The target is the DUF4258 domain-containing protein from Mobiluncus mulieris.

Target sequence: MPKATLSDILDKMDAGEFEIRDSAYKHGINESDIRHALRNPLAARWGNHDMYLLIGAASDGSVLEIGFGTTGAIVHAMKARAKYWP

Starting minibinder: MSELEKISKFFIEETKKKELLSFEEMEDITRRTIEKLSSILSKEELEEIYRFLLRIMRRGERAIKANGGSPEITSALAFMAIPYFLAILKALQ

The predicted pose of the binder on its target:
């Protein structure tokens, strides 16, 4: 594999640029708040259906749940449900 | 199931074994997963991936050392390696 290809992949990951799928916007959480929560994790666990759940803080202090699919793409974002609060 | 898909599944199942993981436990899972990639990637490529994922985990360790933390916060910081590694594995396909 060309080194430039892997290097490009890692550069995007270092920037924190996970793909955000349209399904992640269903509950009205904007991209800026999603990415802020990724930088401010509070808890994490595996959820149903092989969704990885990160619980993080948005810039206004609200607590979000961010779901990653098994491809590493963000497929879910909403205000955190009480059972996932730390 | 392709070899990369099998390796991704291995990684997912290892990270599901405990509700909370330490940095040491996540580093071990990461190392064992990278060992499975040795049949697919060069040594240089494996070292790049490992160094990158360690950087993510060391950032979390430094934050815990500086600020303290609960088991939940420690585990969340260790778990940050998961979405990164899954994205890397997908991109390699």
């Amino acid at each position: 594999m060309p080194k430039a290809t892997l290097s490009d992949i890692l550069d995007k990951m270092d920037a924190g640029e996970f793909e955000i799928r349209d399904s992640a916007y269903k509950h009205g959480i904007n991209e800026s708040d999603i990415r802020h929560a990724l930088r401010n994790p509070l808890a994490a666990r595996w959820g149903n259906h092989d969704m990885y759940l990160l619980i993080g803080a948005a810039s206004d202090g609200s607590v979000l749940e961010i779901g990653f699919g098994t491809t590493g793409a963000i497929v879910h974002a909403m205000k955190a449900r009480a059972k996932y609060w730390p | 199931m392709s070899e990369l898909e099998k390796i991704s599944k291995f990684f997912i199942e290892e990270t599901k074994k405990k509700e909370l993981l330490s940095f040491e436990e996540m580093e071990d899972i990461t190392r064992r997963t990278i060992e499975k990639l040795s049949s697919i990637l060069s040594k240089e490529e494996l070292e790049e991936i490992y160094r990158f994922l360690l950087r993510i985990m060391r950032r979390g360790e430094r934050a815990i050392k500086a600020n303290g933390g609960s088991p939940e916060i420690t585990s969340a910081l260790a778990f940050m390696a998961i979405p990164y590694f899954l994205a890397i594995l997908k991109a390699l396909q």

Binding was never measured; every structure and outcome here is a computed prediction.

Q: The first candidate changes binder threonine 15 to isoleucine, phenylalanine 52 to valine and alanine 76 to leucine. In the starting design, our reference, Thr15 hydrogen-bonds to target Trp46, Phe52 covers target Leu10, Met13 and Asp14, and Ala76 meets target Ala43. True or false: predicted binding changes very little.

A: False; predicted binding deteriorates, and the binder shifts. Ile15 touches target Trp46 without the hydrogen bond, Val52 reaches only target Leu10, and Leu76 has no stable partner. Any of these losses could contribute.

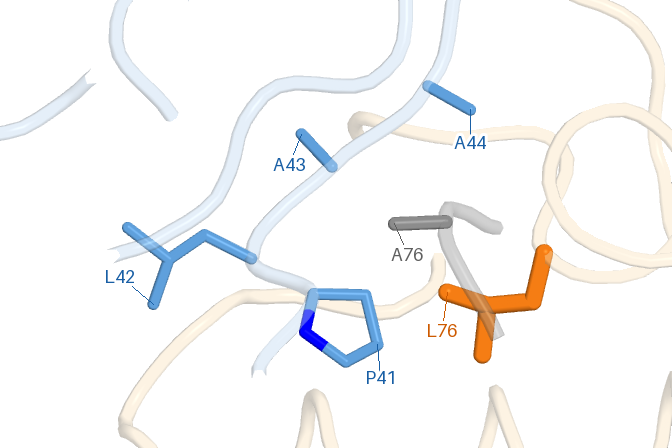
Alanine 76 to leucine, old side chain gray and new orange, with target Pro41 through Ala44 in blue. Each close-up shows one of several predicted models, with close polar atoms joined by dashes; the discussion ignores those that don't recur across predictions.

Q: Binder Ala76 meets target Ala43, Phe79 lies against target Ala44 and Tyr52, and Pro83 nestles among target Phe18, Tyr52 and Phe68. May I ask whether changing alanine 76 to phenylalanine, phenylalanine 79 to tyrosine and proline 83 to leucine reduces the predicted hold?

A: Yes, the predicted hold is greatly reduced, and no reliable binding arrangement emerges. The larger side chains may crowd this face of binder helix 4.

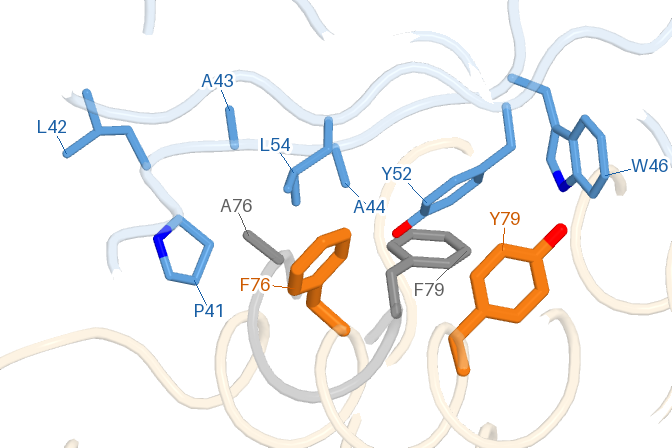
Alanine 76 to phenylalanine and phenylalanine 79 to tyrosine, overlaid on the reference pose near target Ala43 and Tyr52.

Q: Binder Glu45 touches target Leu6, Pro83 the target's aromatic cluster, and Leu86 target Thr70. Claim: changing glutamate 45 to arginine, proline 83 to lysine and leucine 86 to methionine improves predicted binding. Agree or disagree?

A: Disagree; it is predicted to bind far worse, and its placement is uncertain. Burying lysine's charge among aromatic rings is one plausible cause.

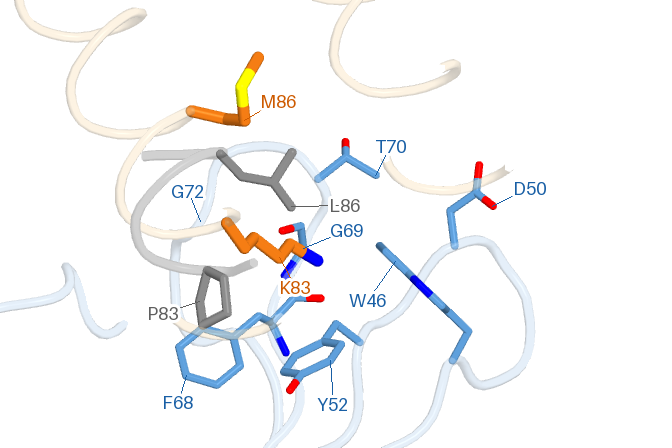
Proline 83 to lysine and leucine 86 to methionine, overlaid on the reference pose near target Tyr52, Phe68 and Thr70.

Q: Beside Pro83 and its aromatic partners, binder Tyr84 rests on target Met13 and Phe18. What happens to predicted affinity on changing proline 83 to lysine and tyrosine 84 to tryptophan?

A: Predicted affinity falls sharply, again without a dependable complex. Suspicion of Lys83 grows, though the bulkier tryptophan could also interfere.

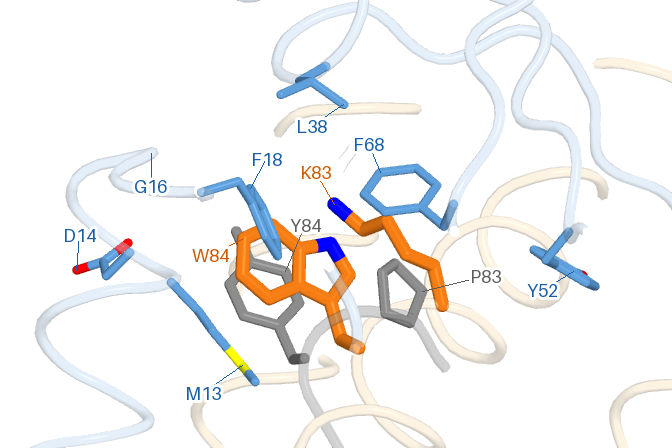
Proline 83 to lysine and tyrosine 84 to tryptophan, with target Met13, Phe18, Tyr52 and Phe68.

Q: Glu45, in binder helix 3, leans on target Leu6. Tighter or looser predicted binding after glutamate 45 to valine?

A: Neither, really, in the prediction, so the reference stays. Valine also touches target Leu6, suggesting that this contact needs no charge.

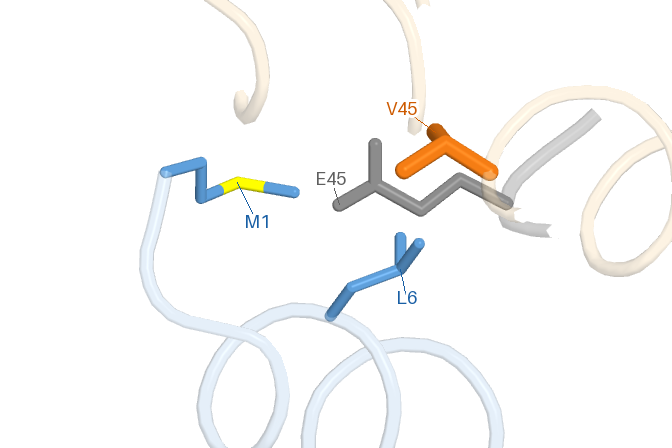
Glutamate 45 to valine, with target Met1 and Leu6.

Q: Binder Glu48, in helix 3, touches target Leu6, and Lys90, in helix 4, touches target Thr71. True or false: changing glutamate 48 to methionine and lysine 90 to methionine hardly alters predicted binding.

A: False; predicted binding improves greatly, and this candidate becomes the reference. Met48 spans target Leu6, Ser7 and Leu10, while Met90 stays on target Thr71. Binder Ala63, Ile64 and Asn67 also gain contacts around target Pro41 and Leu42. A flexible nonpolar chain probably suits the target's leucines better than glutamate does, but neither edit is tested alone.

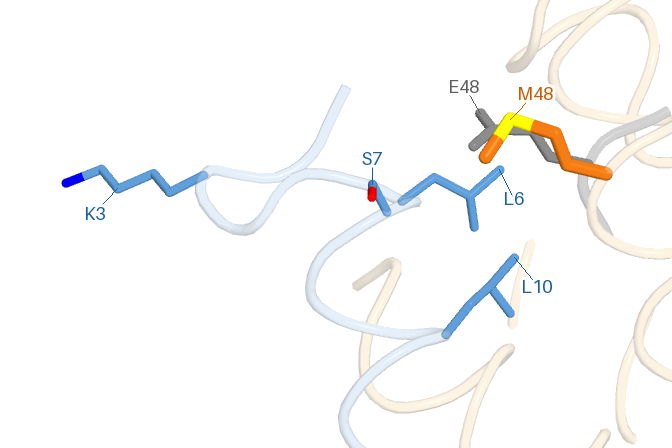
Glutamate 48 to methionine, with target Leu6, Ser7 and Leu10.

Q: Binder Leu86 rests on target Thr70, and Ala91 on target Ile9. If I may ask, does changing leucine 86 to alanine and alanine 91 to valine reduce the predicted hold?

A: Yes, the predicted hold is much reduced. Ala86 only grazes target Thr70 through Gly72. Val91 keeps target Ile9, but binder Leu92 loses it. Alanine may be too short to support the target loop, and valine may displace its neighbor.

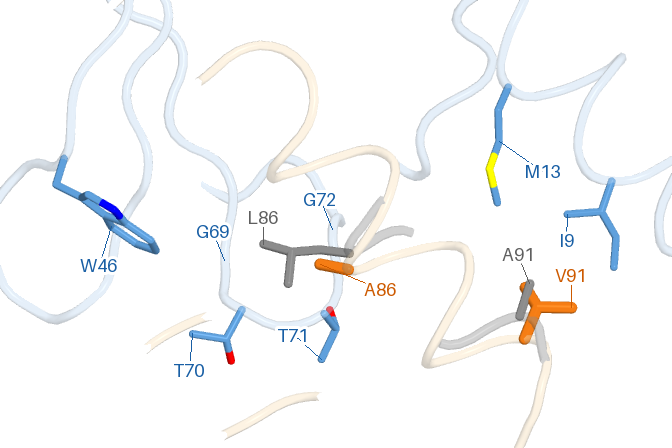
Leucine 86 to alanine and alanine 91 to valine, with target Ile9 and Thr70 through Gly72.

Q: Binder Ile49 contacts target Leu6, Ile82 target Trp46 and Tyr52, and Ile88 target Ile9 and Leu10. Claim: changing isoleucine 49 to valine, isoleucine 82 to glutamate and isoleucine 88 to alanine improves predicted binding. Agree or disagree?

A: Disagree; predicted binding is far worse, with no trustworthy placement. Trimming nonpolar side chains and setting a charge against aromatic rings could both be costly.

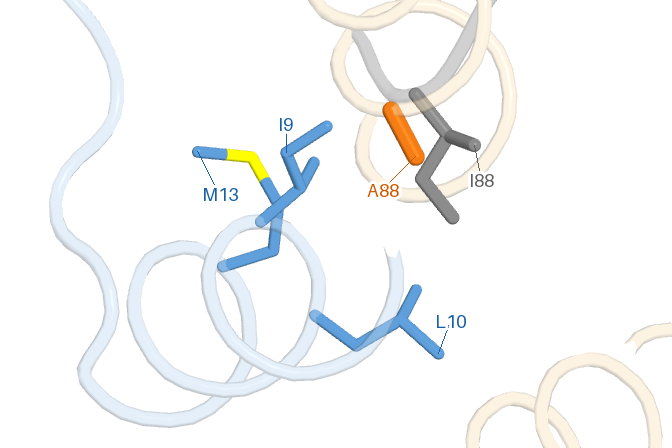
Isoleucine 88 to alanine, with target Ile9, Leu10 and Met13.

Q: Binder Ile64, in helix 3, meets target Pro41 and Leu42, while Leu86 meets target Thr70. What happens to predicted affinity with isoleucine 64 to leucine and leucine 86 to alanine?

A: Predicted affinity falls. Leu64 retains only target Leu42, and Ala86 again just brushes the target loop. Both candidates carrying Ala86 lose ground, suggesting that this position needs some bulk, although neither isolates it.

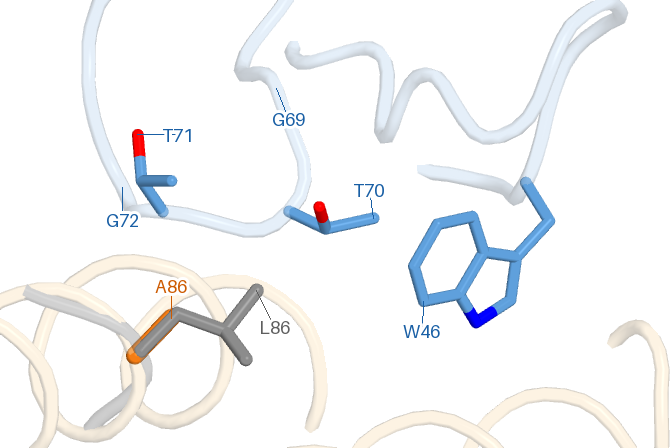
Leucine 86 to alanine, with target Thr70, Thr71 and Gly72.

Q: Binder Phe79, in helix 4, makes a backbone hydrogen bond with target Tyr52. Tighter or looser predicted binding after phenylalanine 79 to serine?

A: Tighter, as modelled, and Ser79 joins the reference. Serine both lies against target Tyr52 and hydrogen-bonds to it, so a small polar side chain seems to suit this strand. Contacts around target Pro41 and Leu42 also pass from binder helix 3 to helix 4, which may contribute.

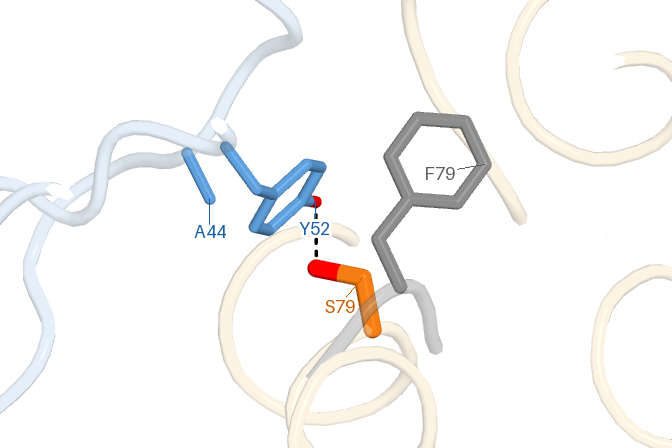
Phenylalanine 79 to serine, with target Ala44 and Tyr52.

Q: Binder Arg59 grazes target Asp14, Leu77 touches target Pro41, and Met90 touches target Thr71. True or false: changing arginine 59 to glutamate, leucine 77 to glycine and methionine 90 to lysine leaves predicted binding much the same.

A: False; predicted binding improves, and all three edits enter the reference. Glu59 and Gly77 make no lasting contact, while Lys90 keeps target Thr71. Elsewhere, binder Glu19 gains a salt bridge to target Arg45, and Thr15 settles against target Trp46. Contacts at the edited positions do not explain the gain.

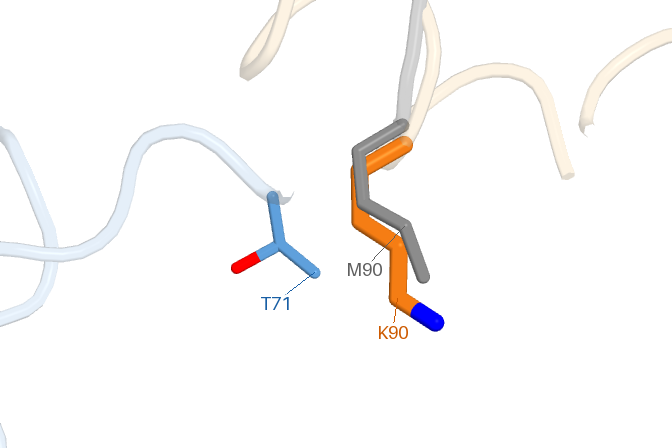
Methionine 90 to lysine, with target Thr71.

Q: Binder Glu45, Leu86 and Ala91 touch target Leu6, Thr70 and Ile9, respectively. May I ask whether changing glutamate 45 to proline, leucine 86 to valine and alanine 91 to arginine reduces the predicted hold?

A: No, the predicted hold is about the same, and the reference stays. Pro45 scarcely reaches target Leu6, Val86 contacts target Thr70 through Gly72, and Arg91 adds target Met13 and a hydrogen bond to the target's Glu17 backbone. Binder Ile88 and Leu92 lose target Ile9, so gains and losses may cancel.

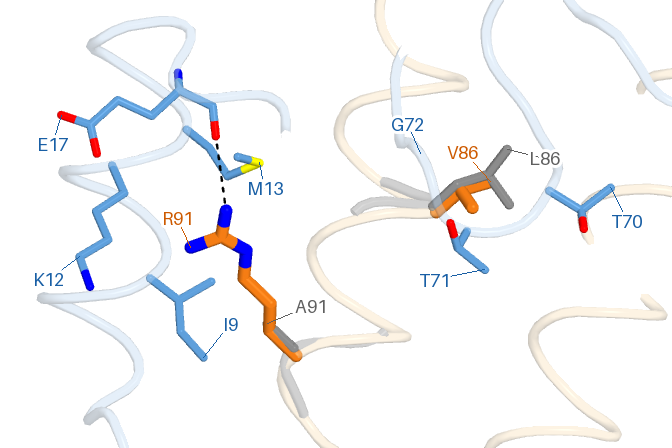
Leucine 86 to valine and alanine 91 to arginine, with target Ile9, Met13, Glu17 and Thr70.

Q: Binder Lys16 lies on target Trp46 and pairs with target Asp50; Ala87 meets target Met13, and Lys90 target Thr71. Claim: changing lysine 16 to arginine, alanine 87 to leucine and lysine 90 to valine improves predicted binding. Agree or disagree?

A: Disagree; it is predicted to bind far worse. Arg16 and Val90 preserve the old contacts, and Leu87 adds target Phe18 and Gly72, yet binder Ile88 and Leu92 leave target Ile9. Leucine may wedge the surfaces apart, but the previous candidate tolerates those same losses, so the cause is unclear.

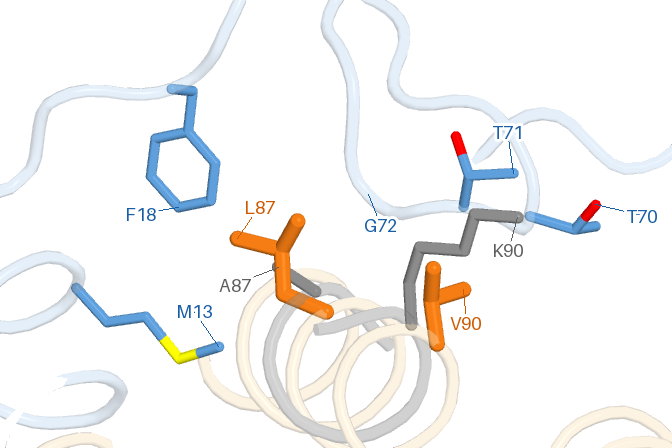
Alanine 87 to leucine and lysine 90 to valine, with target Met13, Phe18, Thr71 and Gly72.

Q: Binder Ile40, in helix 2, has no regular target partner, while Pro83 sits among target Phe18, Tyr52 and Phe68. What happens to predicted affinity with isoleucine 40 to valine and proline 83 to leucine?

A: Predicted affinity falls steeply. Val40 still lacks a partner, and Leu83 touches the same rings, but binder Met80 loses its backbone hydrogen bond to target Tyr52, and Ile82 loses target Trp46. Compact proline probably lets its neighbors sit closer, though Val40 could affect the binder's fold.

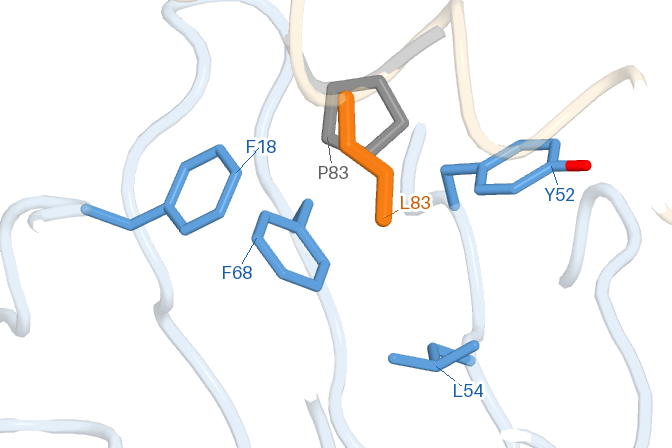
Proline 83 to leucine, with target Phe18, Tyr52, Leu54 and Phe68.

Q: Binder Ile73, in helix 4, touches target Ala43. Tighter or looser predicted binding after isoleucine 73 to glycine?

A: Neither, really; the prediction barely moves, and the reference stays. Glycine gives up the contact, which therefore seems dispensable.

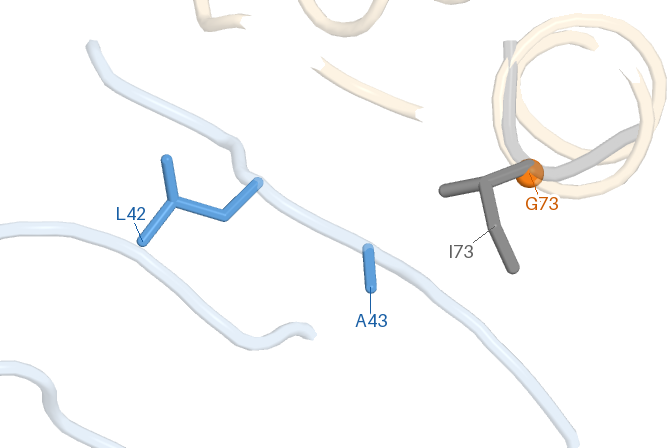
Isoleucine 73 to glycine, with target Leu42 and Ala43.

Q: Glu19, in a binder loop, forms a salt bridge with target Arg45. True or false: glutamate 19 to arginine changes predicted binding very little.

A: True, as computed, so the reference keeps Glu19. Arg19 brings a positive charge near target Arg45 without evident cost. Perhaps water and loop flexibility soften both attraction and repulsion here.

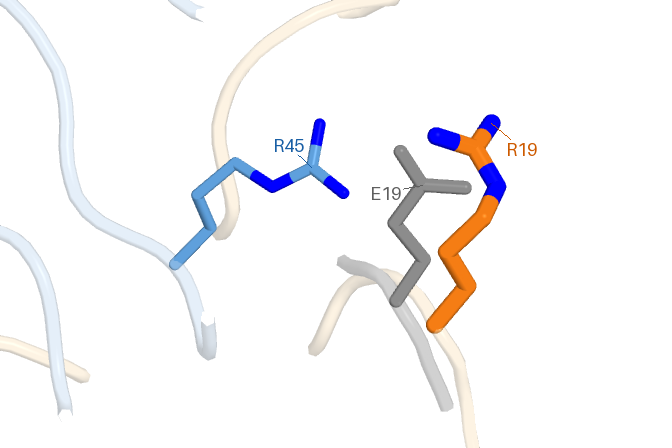
Glutamate 19 to arginine, with target Arg45.

Q: Binder Ile12, in helix 1, contacts target Trp46 and Thr70. I hope you don't mind my asking, but does isoleucine 12 to threonine reduce the predicted hold?

A: No, the predicted hold is essentially unaffected, and the reference stays. Thr12 keeps target Trp46 and loses target Thr70, perhaps cheaply because binder Leu86 also covers it.

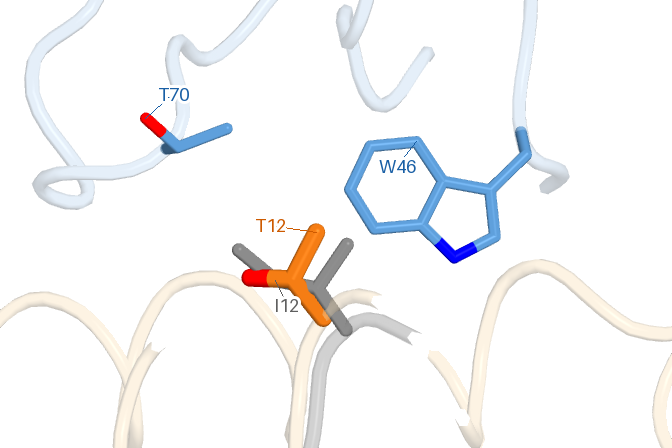
Isoleucine 12 to threonine, with target Trp46 and Thr70.

The best design overall carries glutamate 48 to methionine, arginine 59 to glutamate, leucine 77 to glycine and phenylalanine 79 to serine. It is predicted to bind far better than the start, with a confidently modelled interface.

Final sequence: MSELEKISKFFIEETKKKELLSFEEMEDITRRTIEKLSSILSKEELEMIYRFLLRIMREGERAIKANGGSPEITSAGASMAIPYFLAILKALQ

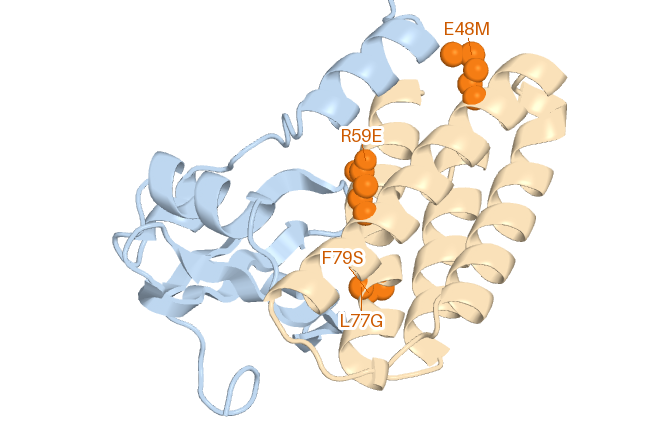
The final complex, target pale blue and binder pale orange, with side chains that differ from the start as orange spheres.

The predictions favor a largely nonpolar, closely fitting face on binder helix 4. Pro83 sits against target Phe18, Tyr52 and Phe68, flanked by binder Ile82 and Tyr84. Small, polar Ser79 suits target Tyr52, and leucine or valine at binder position 86 covers the target's Thr70 loop. Against the target helix running from Leu6 to Asp14, the favored design places Met48, Ile49, Phe52, Ala87 and Ile88, with binder Arg55 pairing with target Asp14. Binder Thr15 and Lys16 engage target Trp46.

Binder positions 12, 19, 45 and 73 tolerate the single edits tried. The predictions argue against leucine or lysine at binder position 83 and alanine at 86 and, more tentatively, against charge at 82, bulk at 87, or smaller side chains at 52 and 88. All these warnings come from combined edits, so the blame on any one residue remains an inference.